# Mutational analysis of a nanobody against a GCN5 N-acetyltransferase

The target was N-acetyltransferase GCN5 from Paenibacillaceae.

Target sequence: MNKGIIIQSPKLDLRTTEERDLTFVMEIENDPDNRPFIGQWTAEQHRAALTEEDVLHAIISDKQGEPAGYMIVTGLADANKSVCIKRITLKQKGRGYGTEAMRLIVQWILKHTEAHRIWLDVKVGNHRARRVYEAVGFVHEGILRDCFFNGEQFESLSVMSILRPEYKG

Starting nanobody, numbered sequentially along the chain: EVQLVESGGGLVQAGGSLGLSCSASGLIFSLYDFGWYRQAPGKQREFVARISFNGITSYADTVKGRFTISRDNAKNTVYLQMNSLKPEDTAVYYCSSDYNSYGNYWGQGTLVTVSS

In silico complex, binder last:
Amino acid sequence: MNKGIIIQSPKLDLRTTEERDLTFVMEIENDPDNRPFIGQWTAEQHRAALTEEDVLHAIISDKQGEPAGYMIVTGLADANKSVCIKRITLKQKGRGYGTEAMRLIVQWILKHTEAHRIWLDVKVGNHRARRVYEAVGFVHEGILRDCFFNGEQFESLSVMSILRPEYKG
Amino acid sequence: EVQLVESGGGLVQAGGSLGLSCSASGLIFSLYDFGWYRQAPGKQREFVARISFNGITSYADTVKGRFTISRDNAKNTVYLQMNSLKPEDTAVYYCSSDYNSYGNYWGQGTLVTVSS
């Protein structure tokens, strides 16, 4: 992937993740406010993703260049034209950055790939994220019931998607 | 409980081949991405190969063209076929699993020794 800014808005830049960003990625991934809602990768797993053609690993930054979060997109090489937004994680919540970053990445995927479908899953209890995805235009497809065990209880994931013809910009 | 169990490690001559297997239980196999990592003595663990839930593969540059990752959803098993082995491939090989980064599980590892 190109190492620079891939898309931007008046509030945010999305740029490809570099090796020097991994300390920030690990820090916010393991933050107590984020850990319950996302999985954890080792630094080696994040590093591997930086060079995979199927994967976009991106930093969400403000206009001063300060990192505000990161995103992972997979399935760029999927023969079914079905691209997954695997993760979005922010340093600070409640600033509208999640919605803005999601709009930017949907726009980037549709502009730069042949994707027909953009999809994600989200823990059914993650109401903040689900509201963000709904506001962006993602449509609920269904629930993967009790699809993983978190060490204490089984959890379900809501599957959501947006199709290319549905996107209004 | 989730378990990943590697097998197939052993001693092999340089230029030879070896096949590794990773048997997974306690998870919905078809939903997970799987990977192989390796760690040589005194080194950091490094990426070897990954296969996504829908079959997309990627490889470290050092093994590209020599190693092949594959999966068999019916057997809940991930494979690593290692050809043209070099002494530098000597390491403990670990299987990993990932479901959209939620369920990041690791096996105990299997030792591969490549003698010159």
């Amino acid at each position: 992937m190109n190492k620079g800014i891939i898309i931007q808005s008046p509030k945010l830049d999305l740029r490809t993740t570099e090796e020097r960003d991994l300390t920030f990625v690990m820090e916010i991934e393991n933050d107590p406010d984020n850990r319950p809602f996302i999985g954890q990768w080792t630094a080696e797993q994040h590093r591997a993703a930086l060079t995979e053609e199927d994967v976009l690993h991106a930093i969400i930054s403000d206009k001063q260049g300060e990192p505000a979060g990161y995103m992972i997109v997979t399935g760029l090489a999927d023969a079914n034209k079905s691209v997954c937004i695997k993760r979005i994680t922010l340093k600070q919540k409640g600033r509208g950055y999640g919605t803005e970053a999601m709009r930017l990445i949907v726009q980037w995927i549709l502009k730069h790939t042949e994707a027909h479908r953009i999809w994600l899953d989200v823990k059914v209890g993650n109401h903040r994220a689900r509201r963000v995805y709904e506001a962006v235009g993602f449509v609920h497809e269904g629930i993967l019931r009790d699809c993983f065990f978190n060490g204490e209880q089984f959890e379900s994931l809501s599957v959501m998607s947006i199709l290319r013809p549905e996107y209004k910009g | 409980e989730v378990q990943l169990v590697e097998s197939g490690g052993g001693l092999v001559q340089a230029g030879g081949s070896l096949g590794l297997s990773c048997s997974a239980s306690g998870l919905i196999f078809s939903l997970y991405d799987f990977g192989w990592y390796r760690q040589a003595p005194g080194k950091q663990r490094e990426f070897v190969a990954r296969i996504s839930f829908n079959g997309i593969t990627s490889y470290a540059d050092t093994v590209k063209g020599r190693f092949t990752i594959s999966r068999d959803n019916a057997k809940n098993t991930v494979y690593l076929q290692m050809n043209s082995l070099k002494p530098e491939d000597t390491a403990v090989y670990y299987c990993s699993s990932d479901y959209n980064s939620y369920g990041n599980y690791w096996g105990q590892g299997t030792l591969v020794t490549v003698s010159s």

All structures and effects on binding were computed rather than measured.

## Trial 1

Mutating nanobody asparagine 100 to aspartate in CDR3 was expected to reduce affinity greatly. Asn100 had hydrogen-bonded to target Lys86 and Asp121, whereas the variant could not be placed reliably on the target. A negative charge beside Asp121 was probably unfavorable.

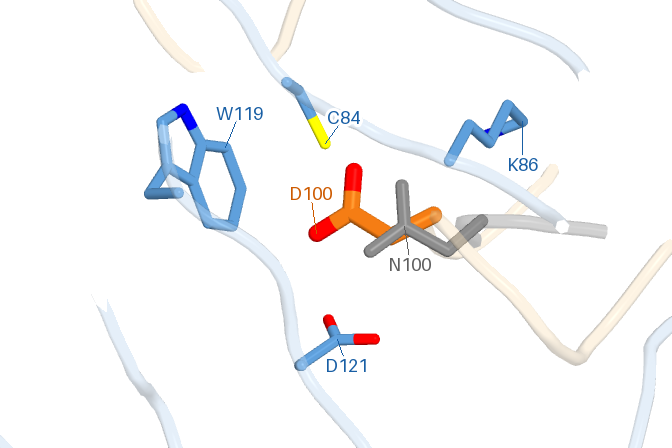
Asparagine 100 (gray) to aspartate (orange), with target Cys84, Lys86, Trp119 and Asp121 in blue. The close-ups each come from a single predicted structure, whose polar contacts are dashed; only those that persist from model to model count as bonds in the text.

## Trial 2

Changing tyrosine 99 to leucine in CDR3 was expected to enhance affinity. Tyr99 had hydrogen-bonded to target Asp121 and touched Leu144 and Leu157. Leucine kept Leu157 and reached target Cys147 and Phe148, suggesting that nonpolar packing outweighed the lost bond. Nanobody Arg45, Phe47 and Tyr102 also gained contacts. This variant became the parent sequence.

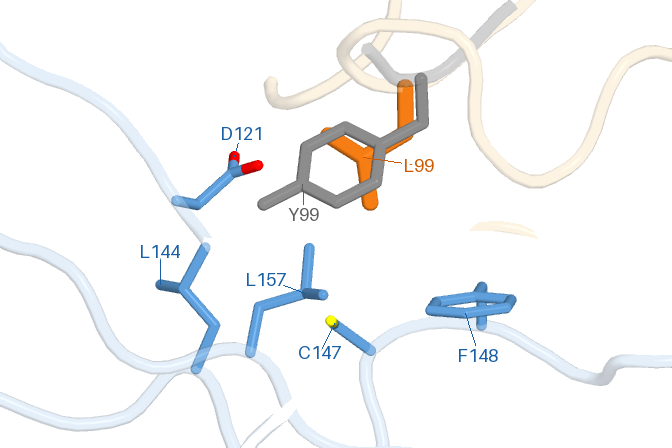
Tyrosine 99 to leucine, with target Asp121, Cys147, Phe148 and Leu157.

## Trial 3

A large reduction in affinity was expected from mutating serine 58 to lysine in CDR2. Ser58 had hydrogen-bonded to target Glu52. Although lysine offered a complementary charge, no dependable binding mode emerged, perhaps because the long side chain could not reproduce that close contact.

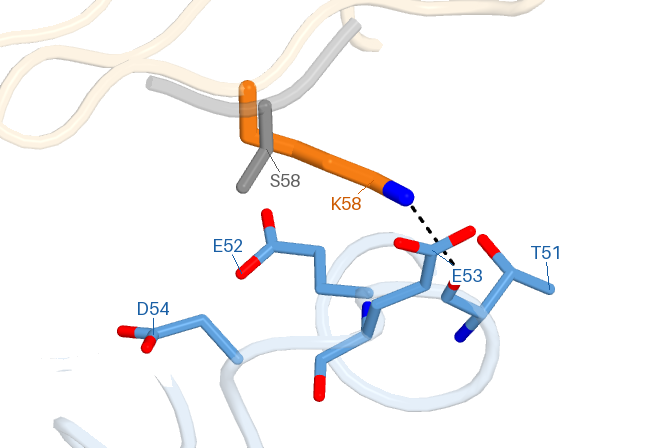
Serine 58 to lysine, beside target Glu52, Glu53 and Asp54.

## Trial 4

Two CDR2 mutations, arginine 50 to lysine and phenylalanine 53 to valine, were together expected to reduce affinity sharply. Lys50 preserved the salt bridge to target Glu52, but Val53 lost the aromatic packing against target Trp119. Nanobody Asp33 also lost its salt bridge to target Lys86, and nanobody Phe47 and Ser58 lost interactions with Glu52. Neither mutation could be blamed alone.

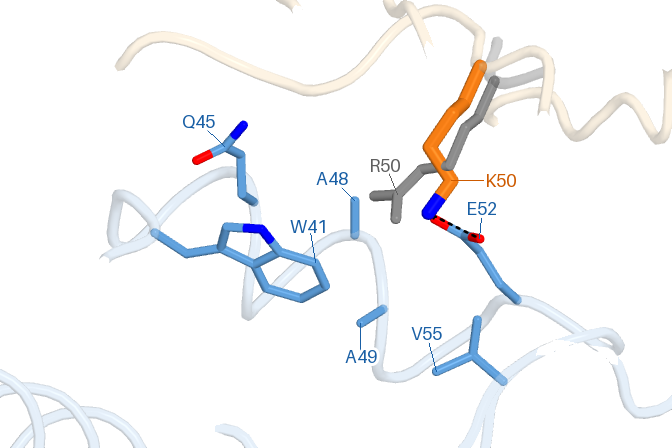
Arginine 50 to lysine, with target Trp41, Ala48 and Glu52.

## Trial 5

In CDR1, changing aspartate 33 to glycine was expected to reduce affinity severely. Asp33 had formed a salt bridge with target Lys86, and without it the nanobody's placement was uncertain. Both the missing charge and added backbone flexibility may have contributed.

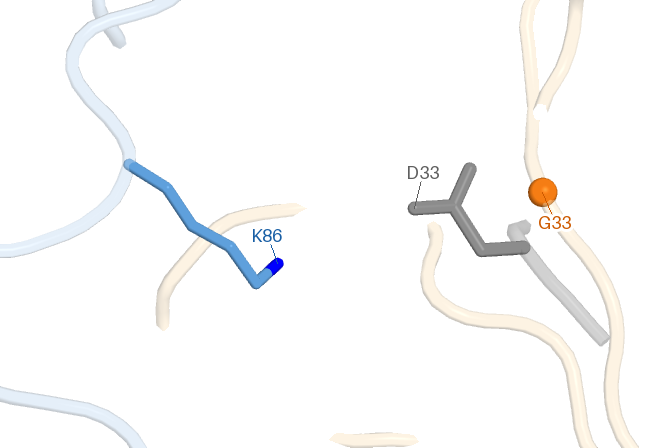
Aspartate 33 to glycine, opposite target Lys86.

## Trial 6

Mutating asparagine 104 to histidine in CDR3 was expected to reduce affinity. Asn104 had hydrogen-bonded to target Gln45 and the backbone of Gln40. Histidine lay against target Gly39, Gln40 and Trp41 without either bond, and neighboring loop contacts shifted. Ring packing apparently did not compensate for the amide's polar interactions.

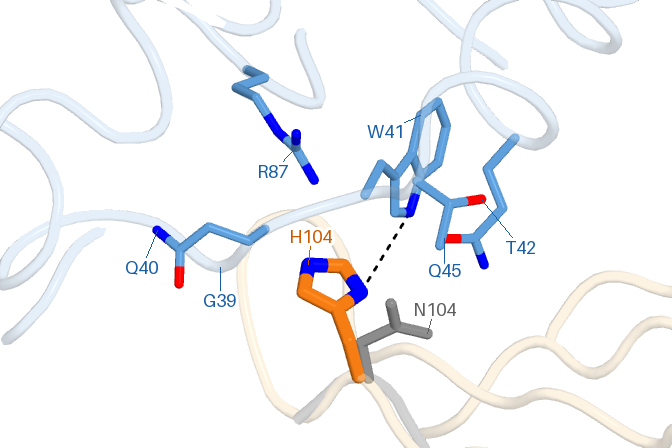
Asparagine 104 to histidine, with target Gly39, Gln40, Trp41 and Gln45.

## Trial 7

Combining phenylalanine 53 to aspartate with serine 58 to tyrosine in CDR2 was expected to reduce affinity greatly. In the parent sequence, these positions had contacted target Trp119 and Glu52, respectively. The variant gave no trustworthy complex. Aspartate seemed a poor partner for an aromatic surface, but the two effects were not separated.

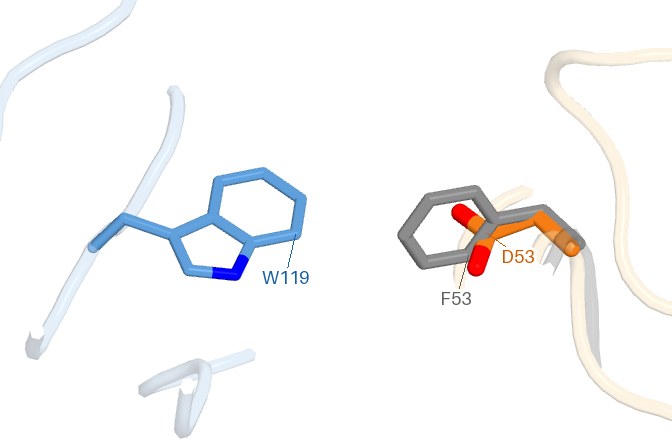
Phenylalanine 53 to aspartate near target Trp119, with the variant overlaid on the parent sequence's pose.

## Trial 8

Affinity was expected to fall steeply on changing asparagine 54 to phenylalanine in CDR2. The hydrogen bond to target Asp78 disappeared, and the ring only grazed target Arg117. Nanobody Lys64 gained a salt bridge to target Glu53, but nanobody Tyr37, Ser58 and Trp106 lost interactions, suggesting that the bulky ring shifted the wider interface.

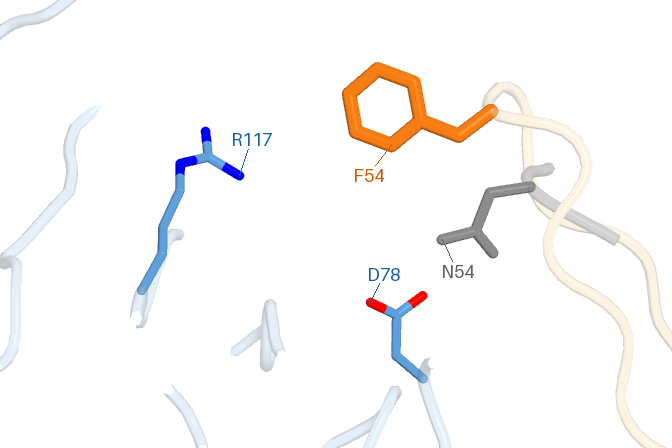
Asparagine 54 to phenylalanine, with target Asp78 and Arg117.

## Trial 9

The CDR3 mutation glycine 103 to proline was expected to reduce affinity strongly. Neither residue made much contact with the target. However, nanobody Ser101 lost its hydrogen bond to target Arg87, and its backbone bond moved from target Gln40 to Gly39. Proline's constrained backbone probably distorted the loop.

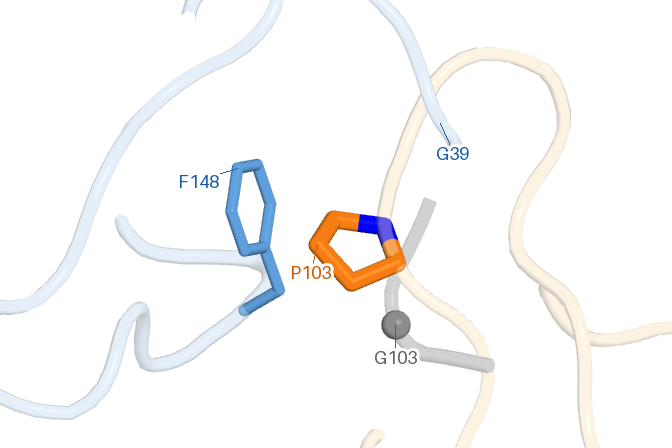
Glycine 103 to proline, near target Gly39 and Phe148.

## Trial 10

Mutating isoleucine 56 to arginine in CDR2 was expected to enhance affinity. Ile56 had rested against target Asp54, Ala77 and Asp78, offering the two acids no polar partner. Arginine formed salt bridges with both and touched target Gly75, a charge match that plausibly explained the gain. The mutation was carried forward.

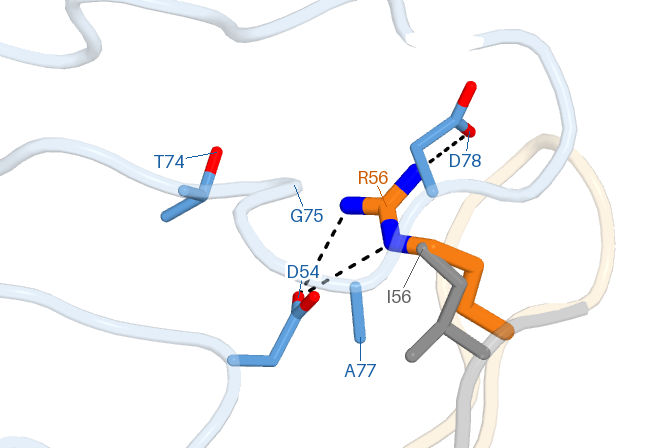
Isoleucine 56 to arginine, with target Asp54, Gly75, Ala77 and Asp78.

## Trial 11

Changing aspartate 98 to valine in CDR3 was expected to reduce affinity greatly. The salt bridge to target Lys86 was lost, and valine only brushed target Trp41 and Gln45. Hydrogen bonds from nanobody Tyr32, Ser101 and Tyr105 also disappeared. As with nanobody Asp33, an acid facing Lys86 appeared important.

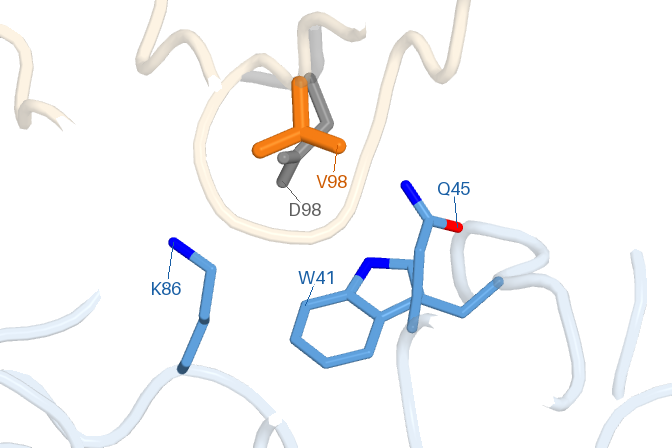
Aspartate 98 to valine, with target Trp41, Gln45 and Lys86.

## Trial 12

Tested alone, the nanobody mutation serine 58 to tyrosine was expected to reduce affinity sharply. Serine had hydrogen-bonded to target Glu52, while the tyrosine variant had no well-defined placement. A hydroxyl carried on a large ring apparently could not serve the same role.

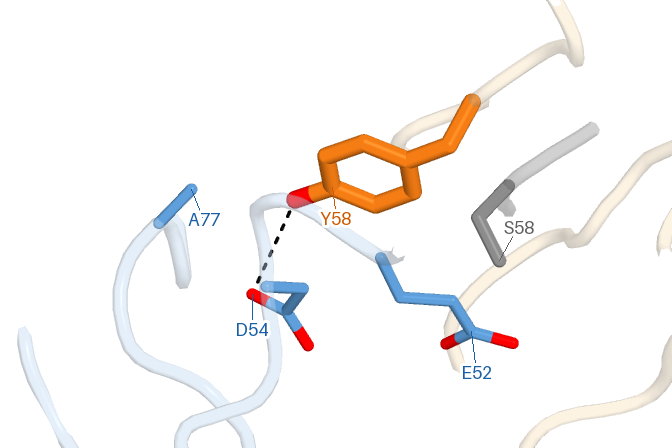
Serine 58 to tyrosine, beside target Glu52, Asp54 and Ala77.

## Trial 13

Together, serine 101 to alanine and glycine 103 to alanine in CDR3 were expected to enhance affinity. Ala101 packed against target Arg87 in place of serine's hydrogen bond and made a backbone bond with target Gly39. Ala103 lightly touched target Phe148.

Nanobody Tyr102 left target Ile38 and gained a hydrogen bond to the backbone of target Asp121, while nanobody Ile28 replaced Tyr32 and Leu99 at target Cys147. The loop may have settled more favorably, although neither mutation could be credited individually. Both entered the parent sequence.

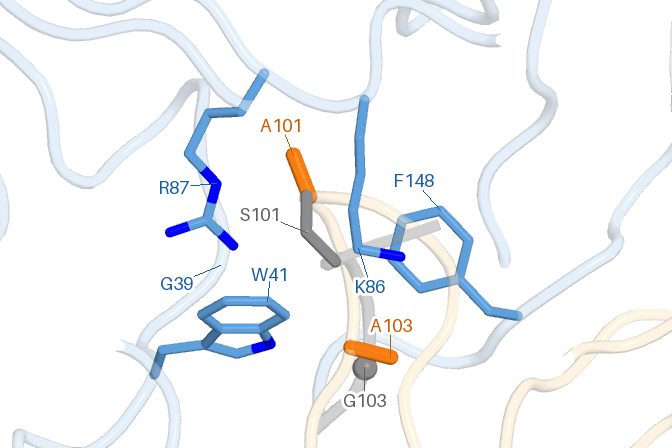
Serine 101 to alanine and glycine 103 to alanine, with target Gly39, Arg87 and Phe148.

## Trial 14

Serine 58 to lysine, repeated in the updated parent sequence, was again expected to reduce affinity greatly. Lysine lay against target Asp54 without a salt bridge and gave up the hydrogen bond to target Glu52. Nanobody Tyr37, Asn54 and Arg56 also lost contacts, consistent with a site suited to a small residue.

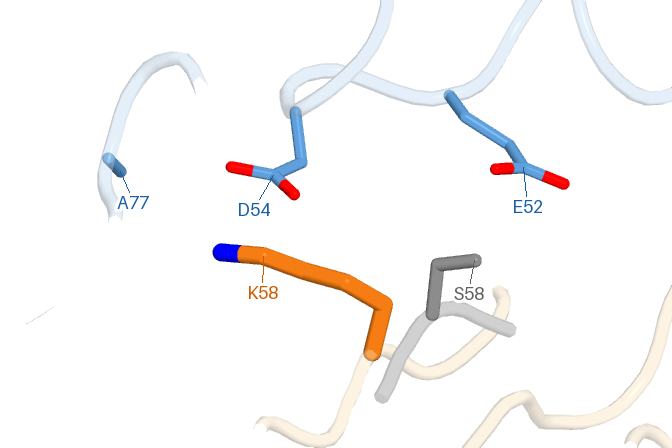
Serine 58 to lysine, with target Glu52, Asp54 and Ala77.

## Trial 15

Mutating arginine 56 to lysine in CDR2 was expected to reduce affinity strongly. Lysine still touched target Asp54, but the salt bridges to both Asp54 and Asp78 were gone. Positive charge alone seemed insufficient, probably because spanning the two acids required arginine's reach and broad guanidinium group.

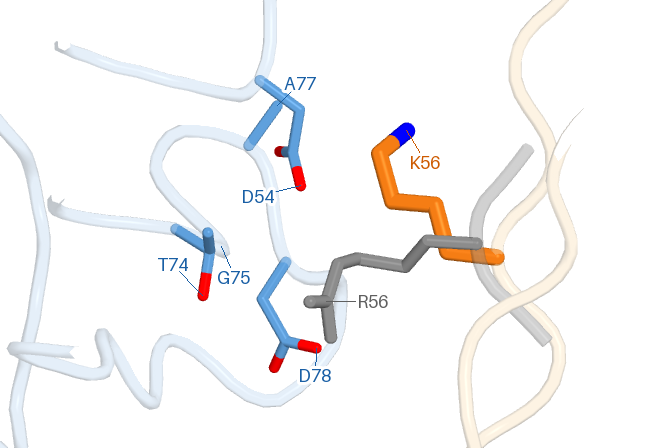
Arginine 56 to lysine, with target Asp54, Gly75 and Asp78.

## Trial 16

For leucine 31 to glutamate in CDR1, a large reduction in affinity was expected. Leu31 had made only marginal contact with target Leu144 and Cys147. Glutamate packed against Leu144, and nanobody Leu99 regained Cys147, so the contacts did not explain the loss. Placing a charge against a nonpolar surface may have been costly.

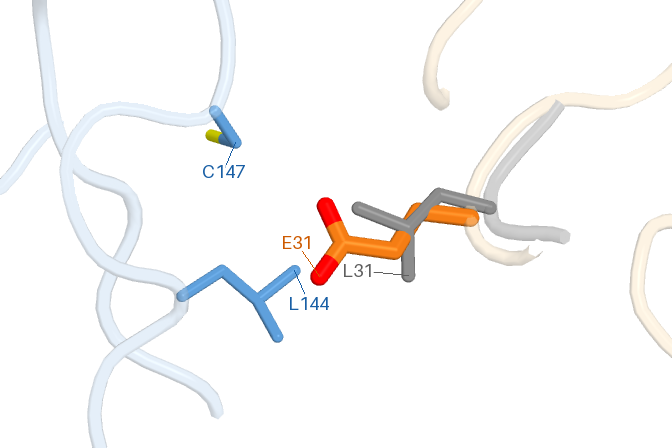
Leucine 31 to glutamate, near target Leu144 and Cys147.

## Trial 17

Pairing phenylalanine 53 to isoleucine in CDR2 with asparagine 100 to tyrosine in CDR3 was expected to reduce affinity severely. Phe53 had packed against target Trp119, and Asn100 had hydrogen-bonded to target Lys86 and Asp121. The variant could not be positioned reliably, and each mutation's share remained unresolved.

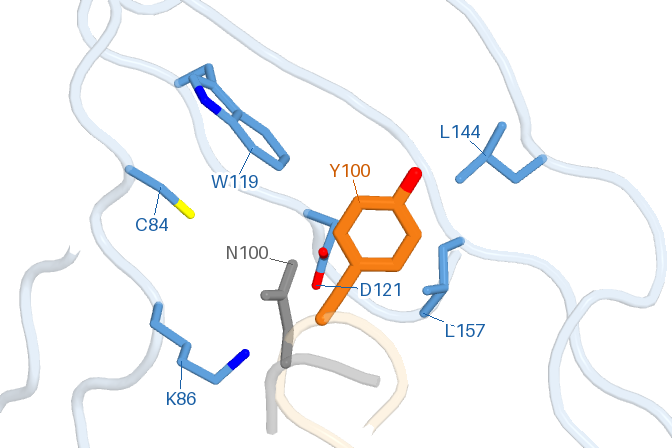
Asparagine 100 to tyrosine, with target Lys86, Trp119 and Asp121.

## Trial 18

Changing asparagine 100 to arginine in CDR3 was expected to enhance affinity. In place of asparagine's hydrogen bonds, arginine formed a salt bridge with target Asp121 and a backbone hydrogen bond to target Arg87. It stayed against target Lys86 and extended to Cys84 and Trp119, although nanobody Leu99 lost target Leu157. The contrast with aspartate suggested that complementing Asp121 mattered. The mutation was retained.

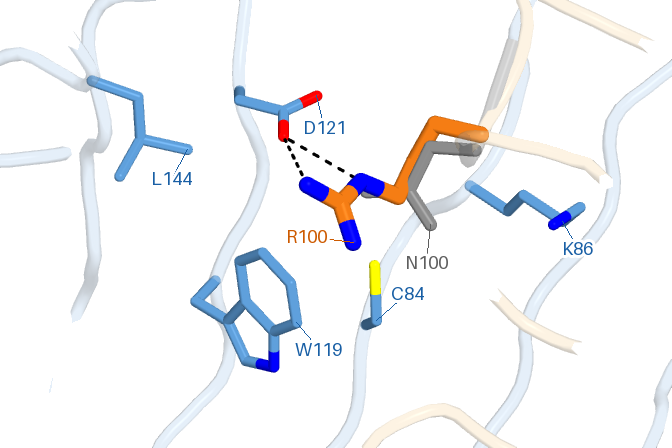
Asparagine 100 to arginine, with target Cys84, Lys86, Trp119 and Asp121.

## Resulting design

The best design came from trial 18 and carried isoleucine 56 to arginine, tyrosine 99 to leucine, asparagine 100 to arginine, serine 101 to alanine and glycine 103 to alanine. Together, these were expected to enhance affinity greatly over the starting nanobody, and the interface was modelled with confidence.

Final sequence: EVQLVESGGGLVQAGGSLGLSCSASGLIFSLYDFGWYRQAPGKQREFVARISFNGRTSYADTVKGRFTISRDNAKNTVYLQMNSLKPEDTAVYYCSSDLRAYANYWGQGTLVTVSS

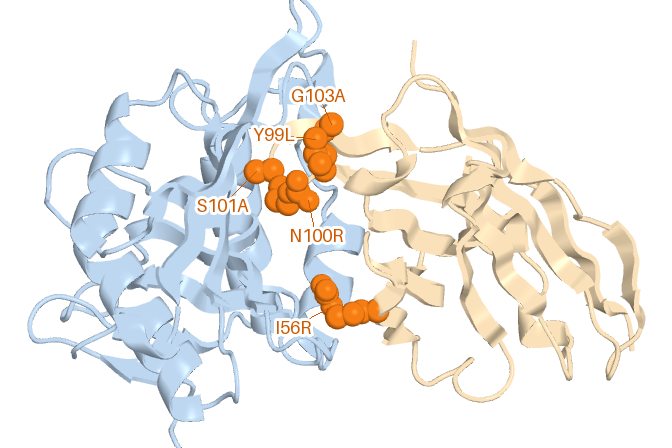
The whole final complex, with the target in pale blue, the nanobody in pale orange and the mutated side chains as orange spheres.

## What the predictions favored

The predictions favored well-placed complementary charges. Nanobody Arg56 spanned target Asp54 and Asp78, nanobody Arg100 paired with target Asp121, and nanobody Asp33 and Asp98 both engaged target Lys86. Nanobody Arg45 and Arg50 added salt bridges to target Glu44 and Glu52, although neither was tested alone.

Compact polar side chains were preferred at nanobody Asn54, Ser58 and Asn104, which hydrogen-bonded to target Asp78, Glu52 and Gln45, respectively. CDR3 did better with Leu99 against target Phe148 and with alanines at 101 and 103 as a pair. Nanobody Phe53 stayed against target Trp119, and every replacement fared poorly, though always alongside another mutation.

The predictions disfavored removing either acid facing target Lys86. In the nanobody, they also argued against acids at 31 or 100, lysine in place of Arg56, proline at 103, and rings or long side chains in place of the compact hydrogen-bonding residues.